User: The target is a ferredoxin from Bacillota, and the binder is a nanobody; residues are numbered sequentially along each chain.
Target sequence: MKMNRNEMEALYAFGCPNLKATVERLRMVAALAPDPAAKKLFYMLSVKLSAEGVERWYRCFYRKLRVLKDRREGCYDETDED
Starting binder sequence: QVQLQESGGGLVQPGGSLRLSCAASGDFGRGISVGWYRQAPGHQRELVAVKFLFLSAYYTESVKGRFTISRDNARKMVYLQMNSLKPEDTAVYYCNALRFPDDRTSSGLEKYWGQGTQVTVSS

Folding the sequences together gives this model.
């Protein structure tokens, strides 16, 4: 599965290592977002992550995303380097 | 826990400007959105502006072009610049923040509110 930049940003901002919890989080954020484009982005990402087979690679993908993004965003979550 | 502290409210004449500040403390580094709401006497609390971390800001129609939300992530500050103020902008303004717990299994959403700051626009 390929993710575009906006989907990766949403996953970094709102996701967690647990796939089911991440899907639920994205649906909650979609409900709360007042902007139609944001609602669509979050909802459609939740659907994409619900596809068969995603659970096999999701956790590893999320952890790699966090490592890369945390270093870029200035260290709020650099605890894994302790 | 996230704690929110607003400041910058006050009395201003029509056409004037104010800048509201909201200081966030605690475990806000994983905060996902910040926003400003307002409540005038006899009215329901309404959304004024919201900023999700990586998206463009959203504004309610009545304030577009006059208000600007901004965020300083390094200082954990959120601002609302209010220009061309009108009497109908008179309200208590509340800072709001949303976050998810840093928990591998939790999908719970936490909502935080400040105590509010009064903005009064009158001659």
């Amino acid at each position: 599965m390929k993710m575009n930049r906006n989907e990766m940003e949403a996953l970094y901002a709102f996701g967690c290592p647990n796939l089911k919890a991440t899907v639920e989080r994205l649906r909650m954020v979609a409900a709360l977002a007042p902007d139609p484009a944001a609602k669509k982005l979050f909802y459609m990402l939740s659907v994409k992550l619900s596809a068969e087979g995603v659970e096999r690679w999701y956790r590893c993908f999320y952890r790699k995303l966090r490592v890369l993004k945390d270093r870029r965003e200035g260290c709020y979550d650099e605890t894994d380097e302790d | 826990q996230v704690q929110l502290q607003e400041s910058g409210g006050g009395l201003v004449q029509p056409g004037g400007s104010l800048r509201l500040s909201c200081a966030a403390s605690g475990d806000f580094g994983r905060g996902i959105s910040v926003g400003w709401y307002r409540q005038a006497p006899g009215h329901q609390r309404e959304l004024v502006a919201v900023k999700f971390l990586f998206l463009s800001a959203y504004y309610t129609e009545s304030v577009k072009g006059r208000f600007t939300i901004s965020r300083d992530n390094a200082r954990k500050m959120v601002y609302l610049q209010m220009n061309s103020l009108k009497p109908e902008d008179t309200a208590v303004y509340y800072c709001n923040a949303l976050r998810f717990p840093d928990d591998r299994t939790s999908s719970g959403l936490e909502k935080y509110w400040g105590q509010g700051t009064q903005v009064t626009v009158s001659s």
All the structures and binding differences discussed here are computed predictions; none has been measured. The starting binder is the first parent. Take Phe52→Ile + Leu53→Ala in CDR2, with Thr105→Asn in CDR3. Which binds the target more strongly, this variant or the parent?

Expert: The variant is predicted to bind more strongly, so it becomes the parent. Phe52 sat against target Phe14, Val29 and Ala33; Ile52 keeps Phe14 and Ala33 and swaps Val29 for Phe42. Leu53 touched Ala13, while Ala53 rests on Phe14. Thr105 was only marginally in contact with Asn18 and Ala21, and Asn105 now sits firmly against Asn18. Elsewhere, binder Arg30 reaches Tyr12 and Phe54 reaches Asn6. The smaller CDR2 side chains may leave their neighbours room to settle, but the three replacements can't be credited separately.

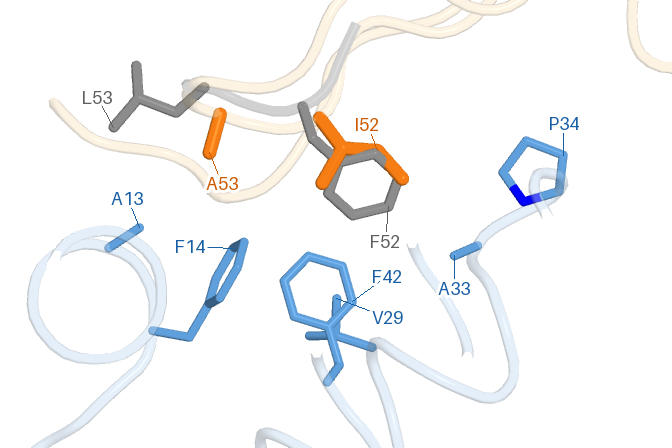
Close-up of Phe52→Ile and Leu53→Ala, with the old side chains in gray, the new ones in orange and target residues including Phe14, Ala33 and Phe42 in blue. Each close-up shows one of several predicted models, with close polar atoms joined by dashes; only those that persist from model to model count as bonds in the text.

User: On that new parent, try Gly31→Asn in CDR1, Ala53→Lys + Leu55→Ile in CDR2, and Ser107→His in CDR3. What does this do to binding?

Expert: Binding is predicted to become much weaker, so the parent stays. Ala53 rested on Phe14, but Lys53 makes only marginal contact with Ala13 and Phe14. A charged side chain probably suits that nonpolar spot poorly. Ile55 keeps Leu55's contacts with Ala38 and Phe42, and His107 keeps Ser107's contacts with Ala21 and Glu24, including the hydrogen bond to Glu24. Residue 31 has no steady contact either way. Arg30 loses Tyr12, Leu47 loses Pro34 and Ile52 loses Phe42. Lys53 is a suspect, not a proven cause.

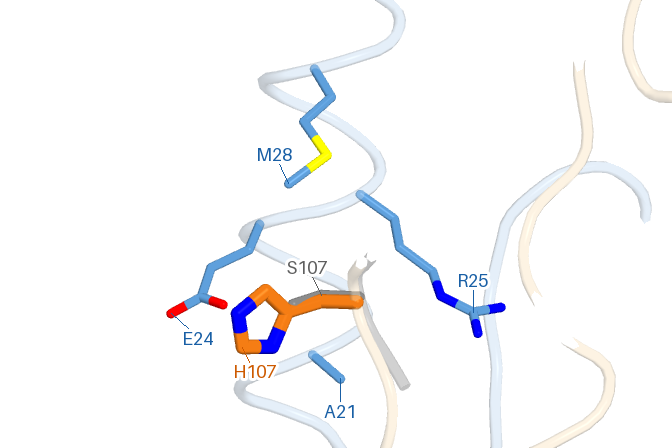
Close-up of Ser107→His, with target residues Ala21, Glu24, Arg25 and Met28.

User: Now a single replacement in CDR1 of the same parent: Ile32→Asn. Is binding gained or reduced?

Expert: Gained, according to the prediction, and this variant becomes the parent. The contacts don't explain why. Ile32 lay against target Phe14, whereas Asn32 shows no steady contact in this model. A salt bridge between binder Asp103 and target Arg66 also disappears. Since nothing else changed, the predicted gain does belong to this replacement, even though its source is unclear.

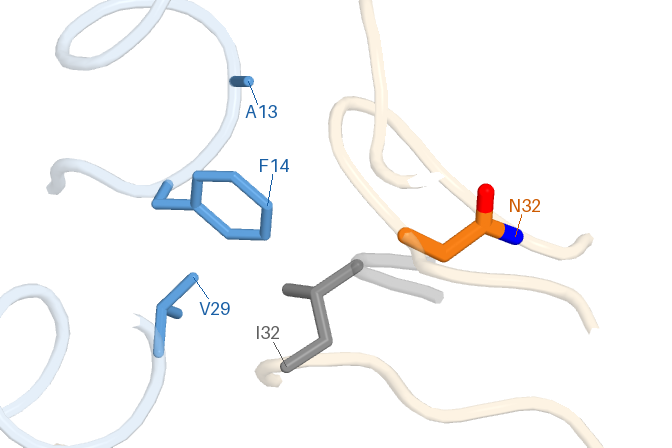
Close-up of Ile32→Asn, with target residues Ala13, Phe14 and Val29.

User: With Asn32 in place, consider Asp27→Leu + Gly31→Leu in CDR1 and Tyr58→Arg in CDR2. How does this variant rank against the parent?

Expert: The parent is predicted to bind far more strongly, and it is kept. Tyr58 lies against Pro34 and Asp35. Arg58 holds both contacts and adds a salt bridge with Asp35, as opposite charges can. Yet that visible gain doesn't rescue the variant. Leu27 and Leu31 find no steady contact, where Gly31 had at least touched Ala13 and Phe14 marginally. Ile52 gains Pro34 as Leu47 loses it. These contacts don't account for so large a drop.

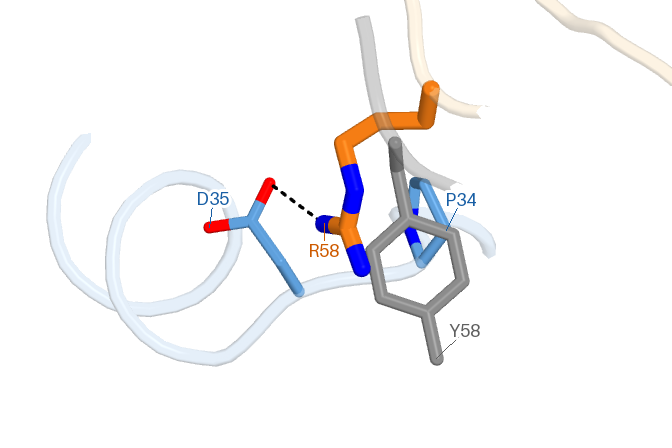
Close-up of Tyr58→Arg, with target residues Pro34 and Asp35.

User: Same parent, with Arg30→Tyr in CDR1 and Phe54→Lys + Leu55→Trp in CDR2. What is the consequence for binding?

Expert: Much weaker binding is predicted, and the parent stands. The model can't place this variant reliably, so only the parent's contacts can be read. There, Arg30 hydrogen-bonds to the backbone of Tyr12 and to Tyr62, although it also lies near the like-charged Arg66. Phe54 rests against Asn6, Glu9, Ala10 and Leu41, and Leu55 against Ala38 and Phe42. Lys54 gives up an aromatic ring for a charged chain beside nonpolar Ala10 and Leu41, a likely cost, but the three replacements remain entangled.

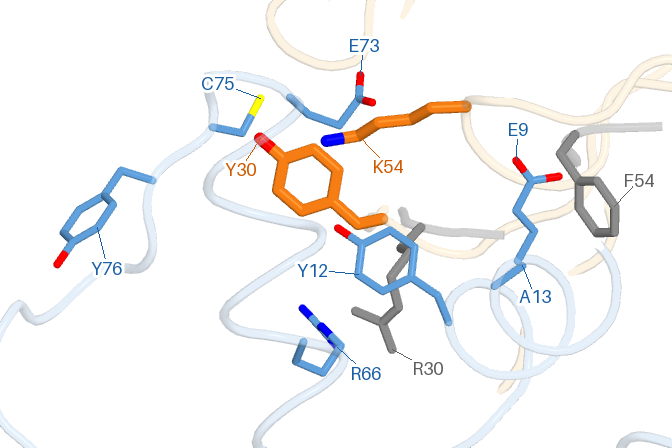
Close-up of Arg30→Tyr and Phe54→Lys, with target residues including Glu9, Tyr12 and Arg66.

User: What about Arg30→Ser in CDR1 with Ile52→Ser + Tyr58→His in CDR2? Is binding gained or reduced?

Expert: Reduced, and by a large margin in the prediction, so the parent is unchanged. Again there is no dependable placement from which to read new contacts. What the parent has at stake is Arg30's hydrogen bonds to Tyr12 and Tyr62, Ile52's contacts with Phe14, Ala33 and Phe42, and Tyr58's with Pro34 and Asp35. Ser52 is small and polar, so it probably fills that greasy site poorly. How much each replacement costs can't be told.

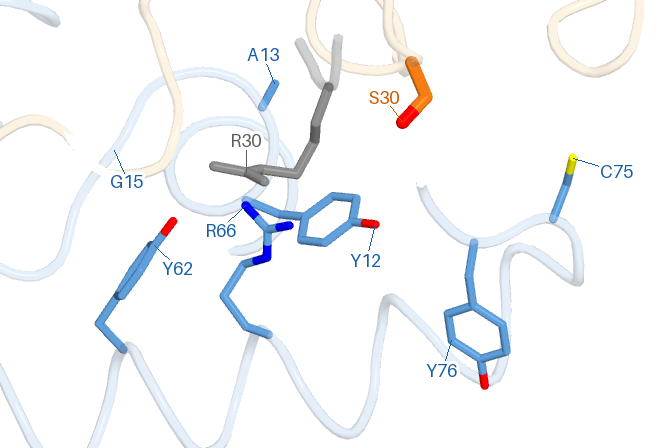
Close-up of Arg30→Ser, with target residues including Tyr12, Tyr62 and Arg66.

User: Still on that parent: Asp27→Asn + Gly31→Ile in CDR1, Leu55→Ile in CDR2 and Ser107→Arg in CDR3. Which is the stronger binder?

Expert: The parent, by a wide predicted margin, so it is retained. Ser107 touches Ala21 and Glu24 and hydrogen-bonds to Glu24. Arg107 loses all of that and has only marginal contact with target Arg25, where like charges may repel. Ile55 again matches Leu55's contacts with Ala38 and Phe42. Neither Asn27 nor Ile31 gains a steady contact, and Arg30 loses its hydrogen bond to the backbone of Tyr12. Position 107 shows the clearest damage, but it isn't isolated.

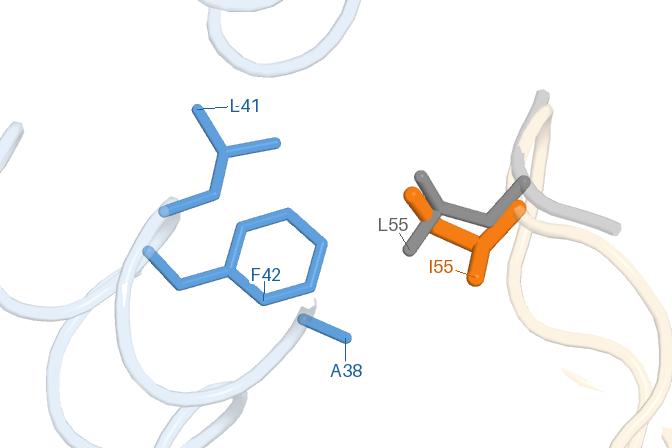
Close-up of Leu55→Ile, with target residues Ala38, Leu41 and Phe42.

User: Next, three replacements in CDR3 of the same parent: Asp102→Ser + Asn105→Thr + Ser106→Gly. What happens to binding?

Expert: It is predicted to weaken, and the parent stays. Asn105 hydrogen-bonds to target Asn18 and rests against it; Thr105 is left with marginal contact to Asn18 and Ala21. The shorter side chain probably reaches Asn18 less well. Gly106 keeps the hydrogen bond to Arg25, which comes from the binder's backbone. Residue 102 has no steady contact before or after. Position 105 is therefore the likeliest source of the loss, though not a proven one.

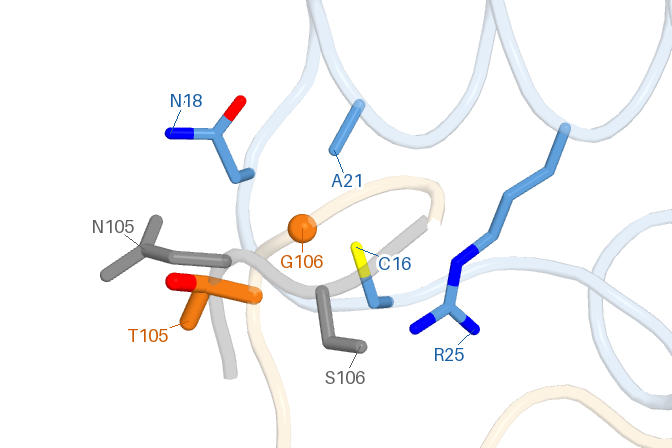
Close-up of Ser106→Gly and Asn105→Thr, with target residues Cys16, Asn18, Ala21 and Arg25.

User: Try Gly31→Ile in CDR1, Ile52→Phe in CDR2 and Asn105→Phe in CDR3. Does binding rise or fall?

Expert: It falls sharply in the prediction, so the parent holds. Phe52 actually touches more of the target than Ile52 did: it keeps Phe14, Ala33 and Phe42 and adds Val29, Leu32 and Pro34. But Leu47 loses Pro34, Leu55 loses Ala38, and Arg30 loses its hydrogen bond to the backbone of Tyr12. The bulkier ring may be crowding its neighbours. Phe105 stays against Asn18 without the hydrogen bond, and Ile31 finds nothing steady. More contact at one position need not mean a better interface.

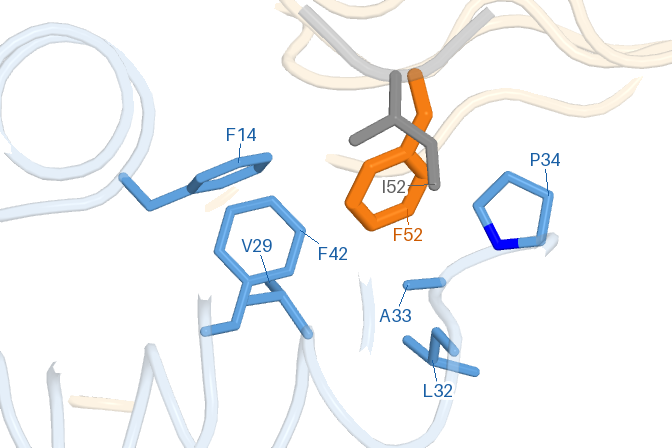
Close-up of Ile52→Phe, with target residues including Phe14, Val29, Leu32 and Phe42.

User: A single CDR3 replacement on the same parent: Ser107→Ala. Which ranks higher?

Expert: Neither; the two are predicted to be about equal, and the parent is kept. Ser107 touches Ala21 and Glu24 and hydrogen-bonds to Glu24, while Ala107 keeps only the contact with Glu24. Because this replacement stands alone, it suggests that the serine's hydrogen bond adds little to predicted binding.

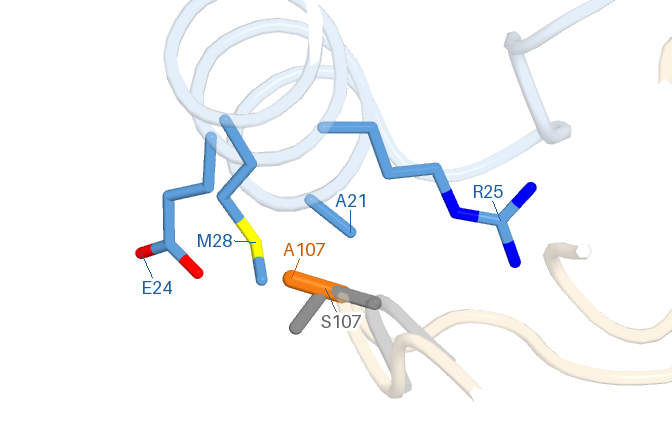
Close-up of Ser107→Ala, with target residues Ala21, Glu24, Arg25 and Met28.

User: Combine that same Ser107→Ala with Ser33→Ile in CDR1 and Pro101→Ser in CDR3. What is the effect on binding?

Expert: Binding is predicted to become stronger, and this variant is the new parent. Ser33 had no steady contact, but Ile33 reaches Phe14 and Val29, a nonpolar side chain meeting nonpolar neighbours. Pro101 gives up a backbone hydrogen bond to Arg25, leaving Ser101 marginally in contact with it. Ala107 touches Ala21 and Glu24, and Leu98 gains Leu32. Since Ser107→Ala alone was neutral, the gain probably comes from the other two replacements or from the combination. Ile33 is the most visible candidate.

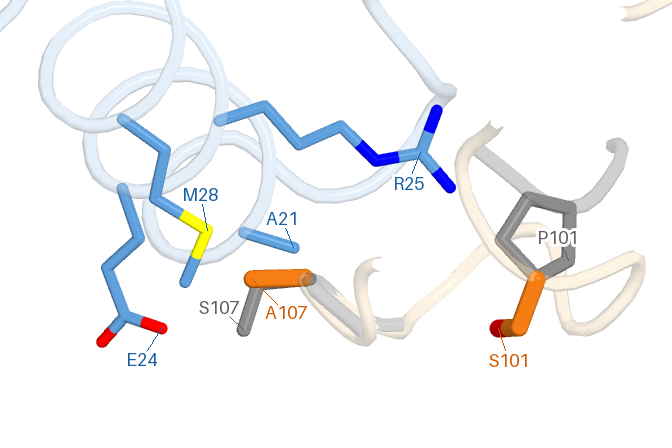
Close-up of Ser107→Ala and Pro101→Ser, with target residues Ala21, Glu24, Arg25 and Met28.

User: On this new parent, replace one CDR2 residue: Ala57→Pro. Is binding gained or reduced?

Expert: Neither; predicted binding is about unchanged, and the parent stays. Ala57 has no steady contact with the target, and nor does Pro57. With no interface contact at stake, a neutral result is unsurprising.

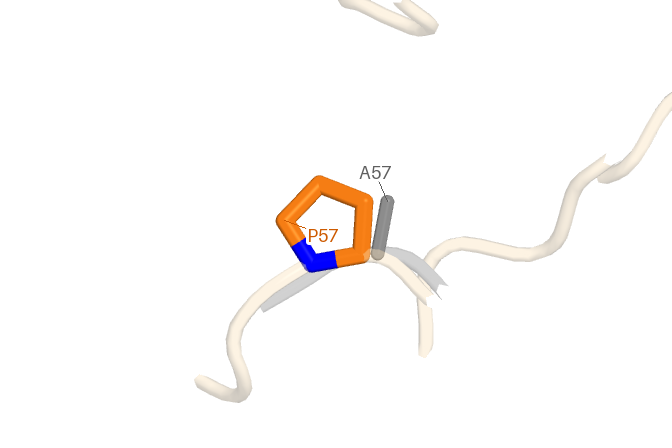
Close-up of Ala57→Pro, with no target residue close enough to be drawn.

User: Now Arg30→Asn in CDR1, Tyr58→Phe in CDR2 and Phe100→Leu in CDR3. Does this variant outrank the parent?

Expert: No, the parent is predicted to bind more strongly and is kept. Phe100 lies against Phe14, Arg25, Met28 and Val29, but Leu100 reaches only Phe14 and Arg25. The smaller side chain probably fills the site less completely. Phe58 keeps Tyr58's contacts with Pro34 and Asp35. Asn30 removes a like-charge approach to Arg66, which might have been expected to help. The loss is clearest at position 100, but the replacements came together.

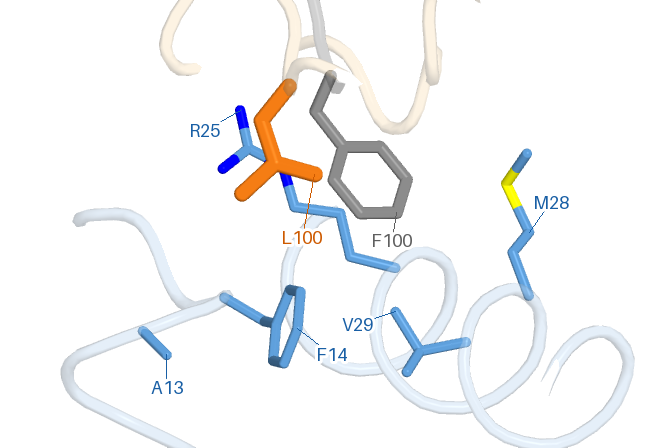
Close-up of Phe100→Leu, with target residues Ala13, Phe14, Arg25, Met28 and Val29.

User: And Ala53→Phe + Tyr58→Ile in CDR2 with Phe100→Ile in CDR3? What would that do to binding?

Expert: It is predicted to weaken binding greatly, so the parent remains. The variant has no trustworthy modelled placement, which leaves only the old contacts to consider: Ala53 with Phe14, Tyr58 with Pro34 and Asp35, and Phe100 with Phe14, Arg25, Met28 and Val29. Two aromatic side chains become smaller aliphatic ones while a small residue becomes bulky, so several fits may fail at once. No single culprit can be named.

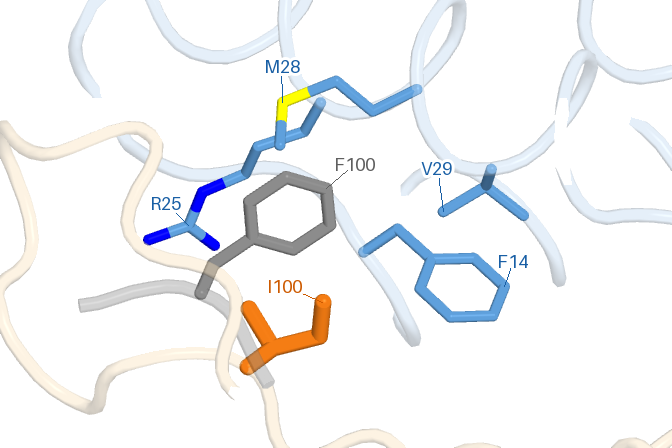
Close-up of Phe100→Ile, with target residues Phe14, Arg25, Met28 and Val29.

User: Take Phe54→Gly in CDR2 with Ser106→Ile + Ala107→Tyr in CDR3. Gain or loss?

Expert: A large loss is predicted, and the parent is kept. Phe54 rests against Asn6, Glu9, Ala10 and Leu41. Gly54, with no side chain to fill that space, makes only marginal contact with Arg5, Asn6 and Glu9. Leu55 picks up Asn6 and Leu41 but drops Ala38, while Ala53 loses Phe14 and Leu98 loses Leu32. Ile106 gains Asn18 and Ala21 and keeps its backbone hydrogen bond to Arg25, and Tyr107 retains Ala21 and Glu24. The emptied position 54 is the likeliest problem, though not an isolated one.

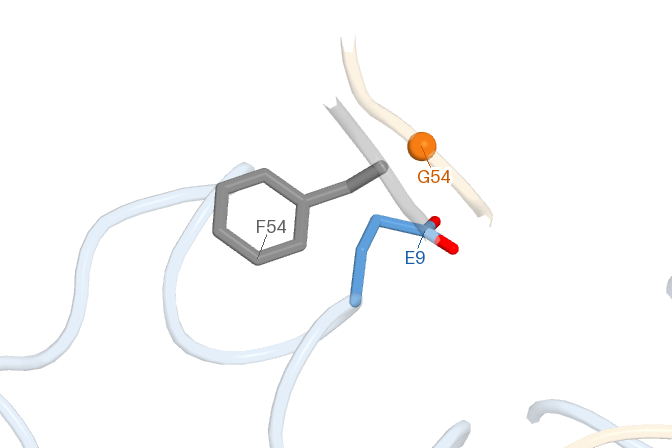
Close-up of Phe54→Gly, with the old binder laid onto the new pose and target residue Glu9 drawn.

User: Next, Gly31→Val + Asn32→Ile in CDR1 and Arg99→Ser + Asn105→Asp in CDR3. How does it compare with the parent?

Expert: The parent is predicted to be far stronger, so it stays. In the current parent, Asn32's side chain hydrogen-bonds to the backbone of Ala13 and rests on Phe14; Ile32 keeps only Phe14. Asp105 still touches Asn18, and residues 31 and 99 have no steady contact either way. Asp102 gains a salt bridge and a backbone hydrogen bond with Arg25, and Arg104 gains a backbone hydrogen bond with Asn18. Against that, Ile33 loses both Phe14 and Val29. That lost nonpolar contact may matter, but the tally doesn't settle the cause.

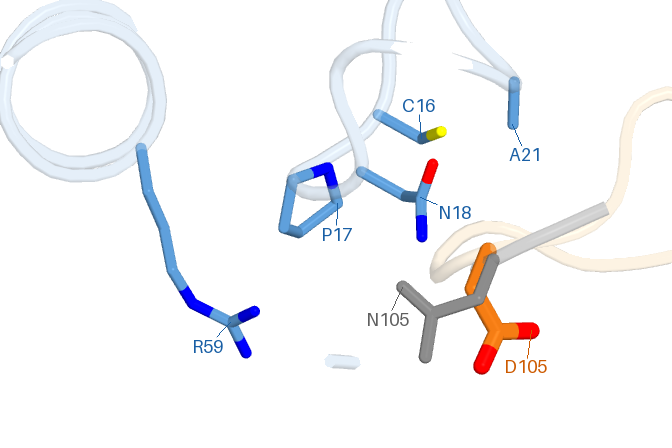
Close-up of Asn105→Asp, with target residues including Cys16, Pro17, Asn18 and Ala21.

User: Two of those return with a different partner: Asn32→Ile in CDR1 with Asn105→Asp + Ala107→Thr in CDR3. What is the consequence this time?

Expert: None to speak of; predicted binding is about the same, and the parent stays. Ile32 has no steady contact here, Asp105 remains against Asn18, and Thr107 keeps Ala21 and Glu24. Asp102 again gains its salt bridge and backbone hydrogen bond with Arg25, while Ile33 loses Val29 and Phe100 loses Phe14. These changes may roughly cancel. The result also suggests that Asn32→Ile and Asn105→Asp alone don't explain the previous large drop, unless Thr107 is compensating.

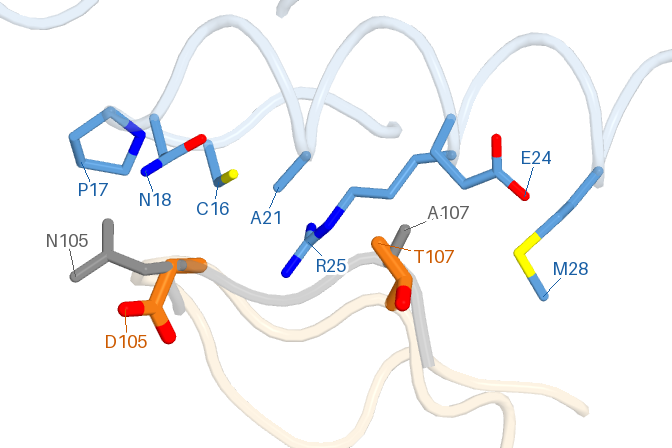
Close-up of Ala107→Thr and Asn105→Asp, with target residues including Asn18, Ala21, Glu24 and Arg25.

User: Now Gly31→Ala + Val34→Ile in CDR1 and Leu98→Lys + Arg104→Pro in CDR3. Is binding gained or reduced?

Expert: Gained, by prediction, and this variant replaces the parent. Pro104 keeps Arg104's contact with Pro17 and adds a backbone hydrogen bond with Asn18, to which Asn105 also regains a hydrogen bond. Lys98 still lies against Leu32, and residues 31 and 34 have no steady contact before or after. The stronger hold on Asn18 may explain the gain, but the share of each replacement is unknown.

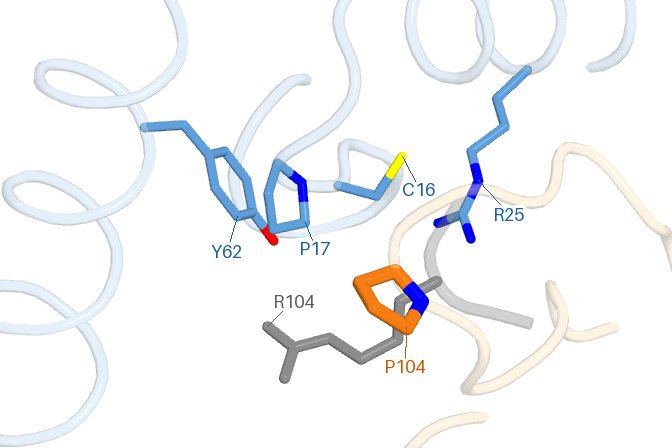
Close-up of Arg104→Pro, with target residues Cys16, Pro17, Arg25 and Tyr62.

User: Which design ends up as the best overall?

Expert: That last variant, which is predicted to bind far more strongly than the starting binder.
Final binder sequence: QVQLQESGGGLVQPGGSLRLSCAASGDFGRANIIGWYRQAPGHQRELVAVKIAFLSAYYTESVKGRFTISRDNARKMVYLQMNSLKPEDTAVYYCNAKRFSDDPNSAGLEKYWGQGTQVTVSS

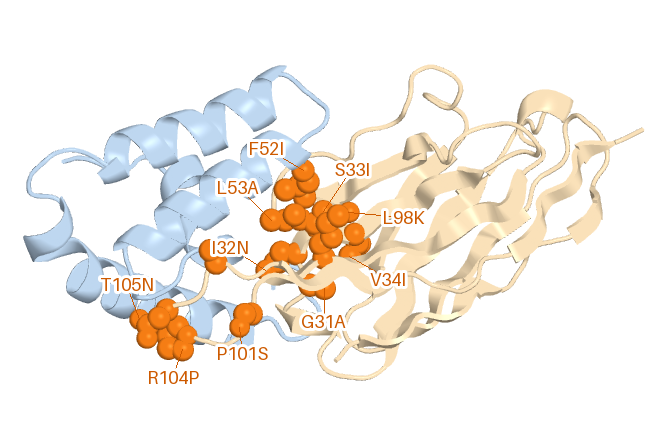
The whole final complex, with the target in pale blue, the binder in pale orange and the side chains that differ from the start shown as orange spheres.

User: So what does this target want from a binder?

Expert: The predictions favor a well-fitted nonpolar core. Phe54 covers Asn6, Glu9, Ala10 and Leu41, and Phe100 covers Phe14, Arg25, Met28 and Val29; every smaller or charged substitute tried at either position came in a losing group. Position 52 favors a mid-sized aliphatic such as Ile, since Ser and Phe both appeared in much weaker variants. Ile33 adds useful-looking contact with Phe14 and Val29. Ala53 suits its tight spot better than Lys or Phe seemed to, and Leu55 is worth keeping against Ala38 and Phe42.

Around that core, keep Tyr58 near Pro34 and Asp35, and Arg30 in CDR1, as every group replacing either one lost. In CDR3, Asn105 suits Asn18; Asp was tolerated in one group, while Thr and Phe came only in losing ones. Position 107 favors something small: Ala alone was neutral, while His, Arg and Tyr all came in much weaker groups. Backbone hydrogen bonds to Arg25 and Asn18 reward a CDR3 loop that holds its shape.

Asn32 beat Ile when tested alone, though a later group reversing it came out level. Avoid bulk at position 31, and don't chase charge: Lys54, Arg58 and Arg107 all lie near acidic residues, yet each came in a much weaker variant. Most of these lessons come from grouped replacements, so they are leanings to test one at a time.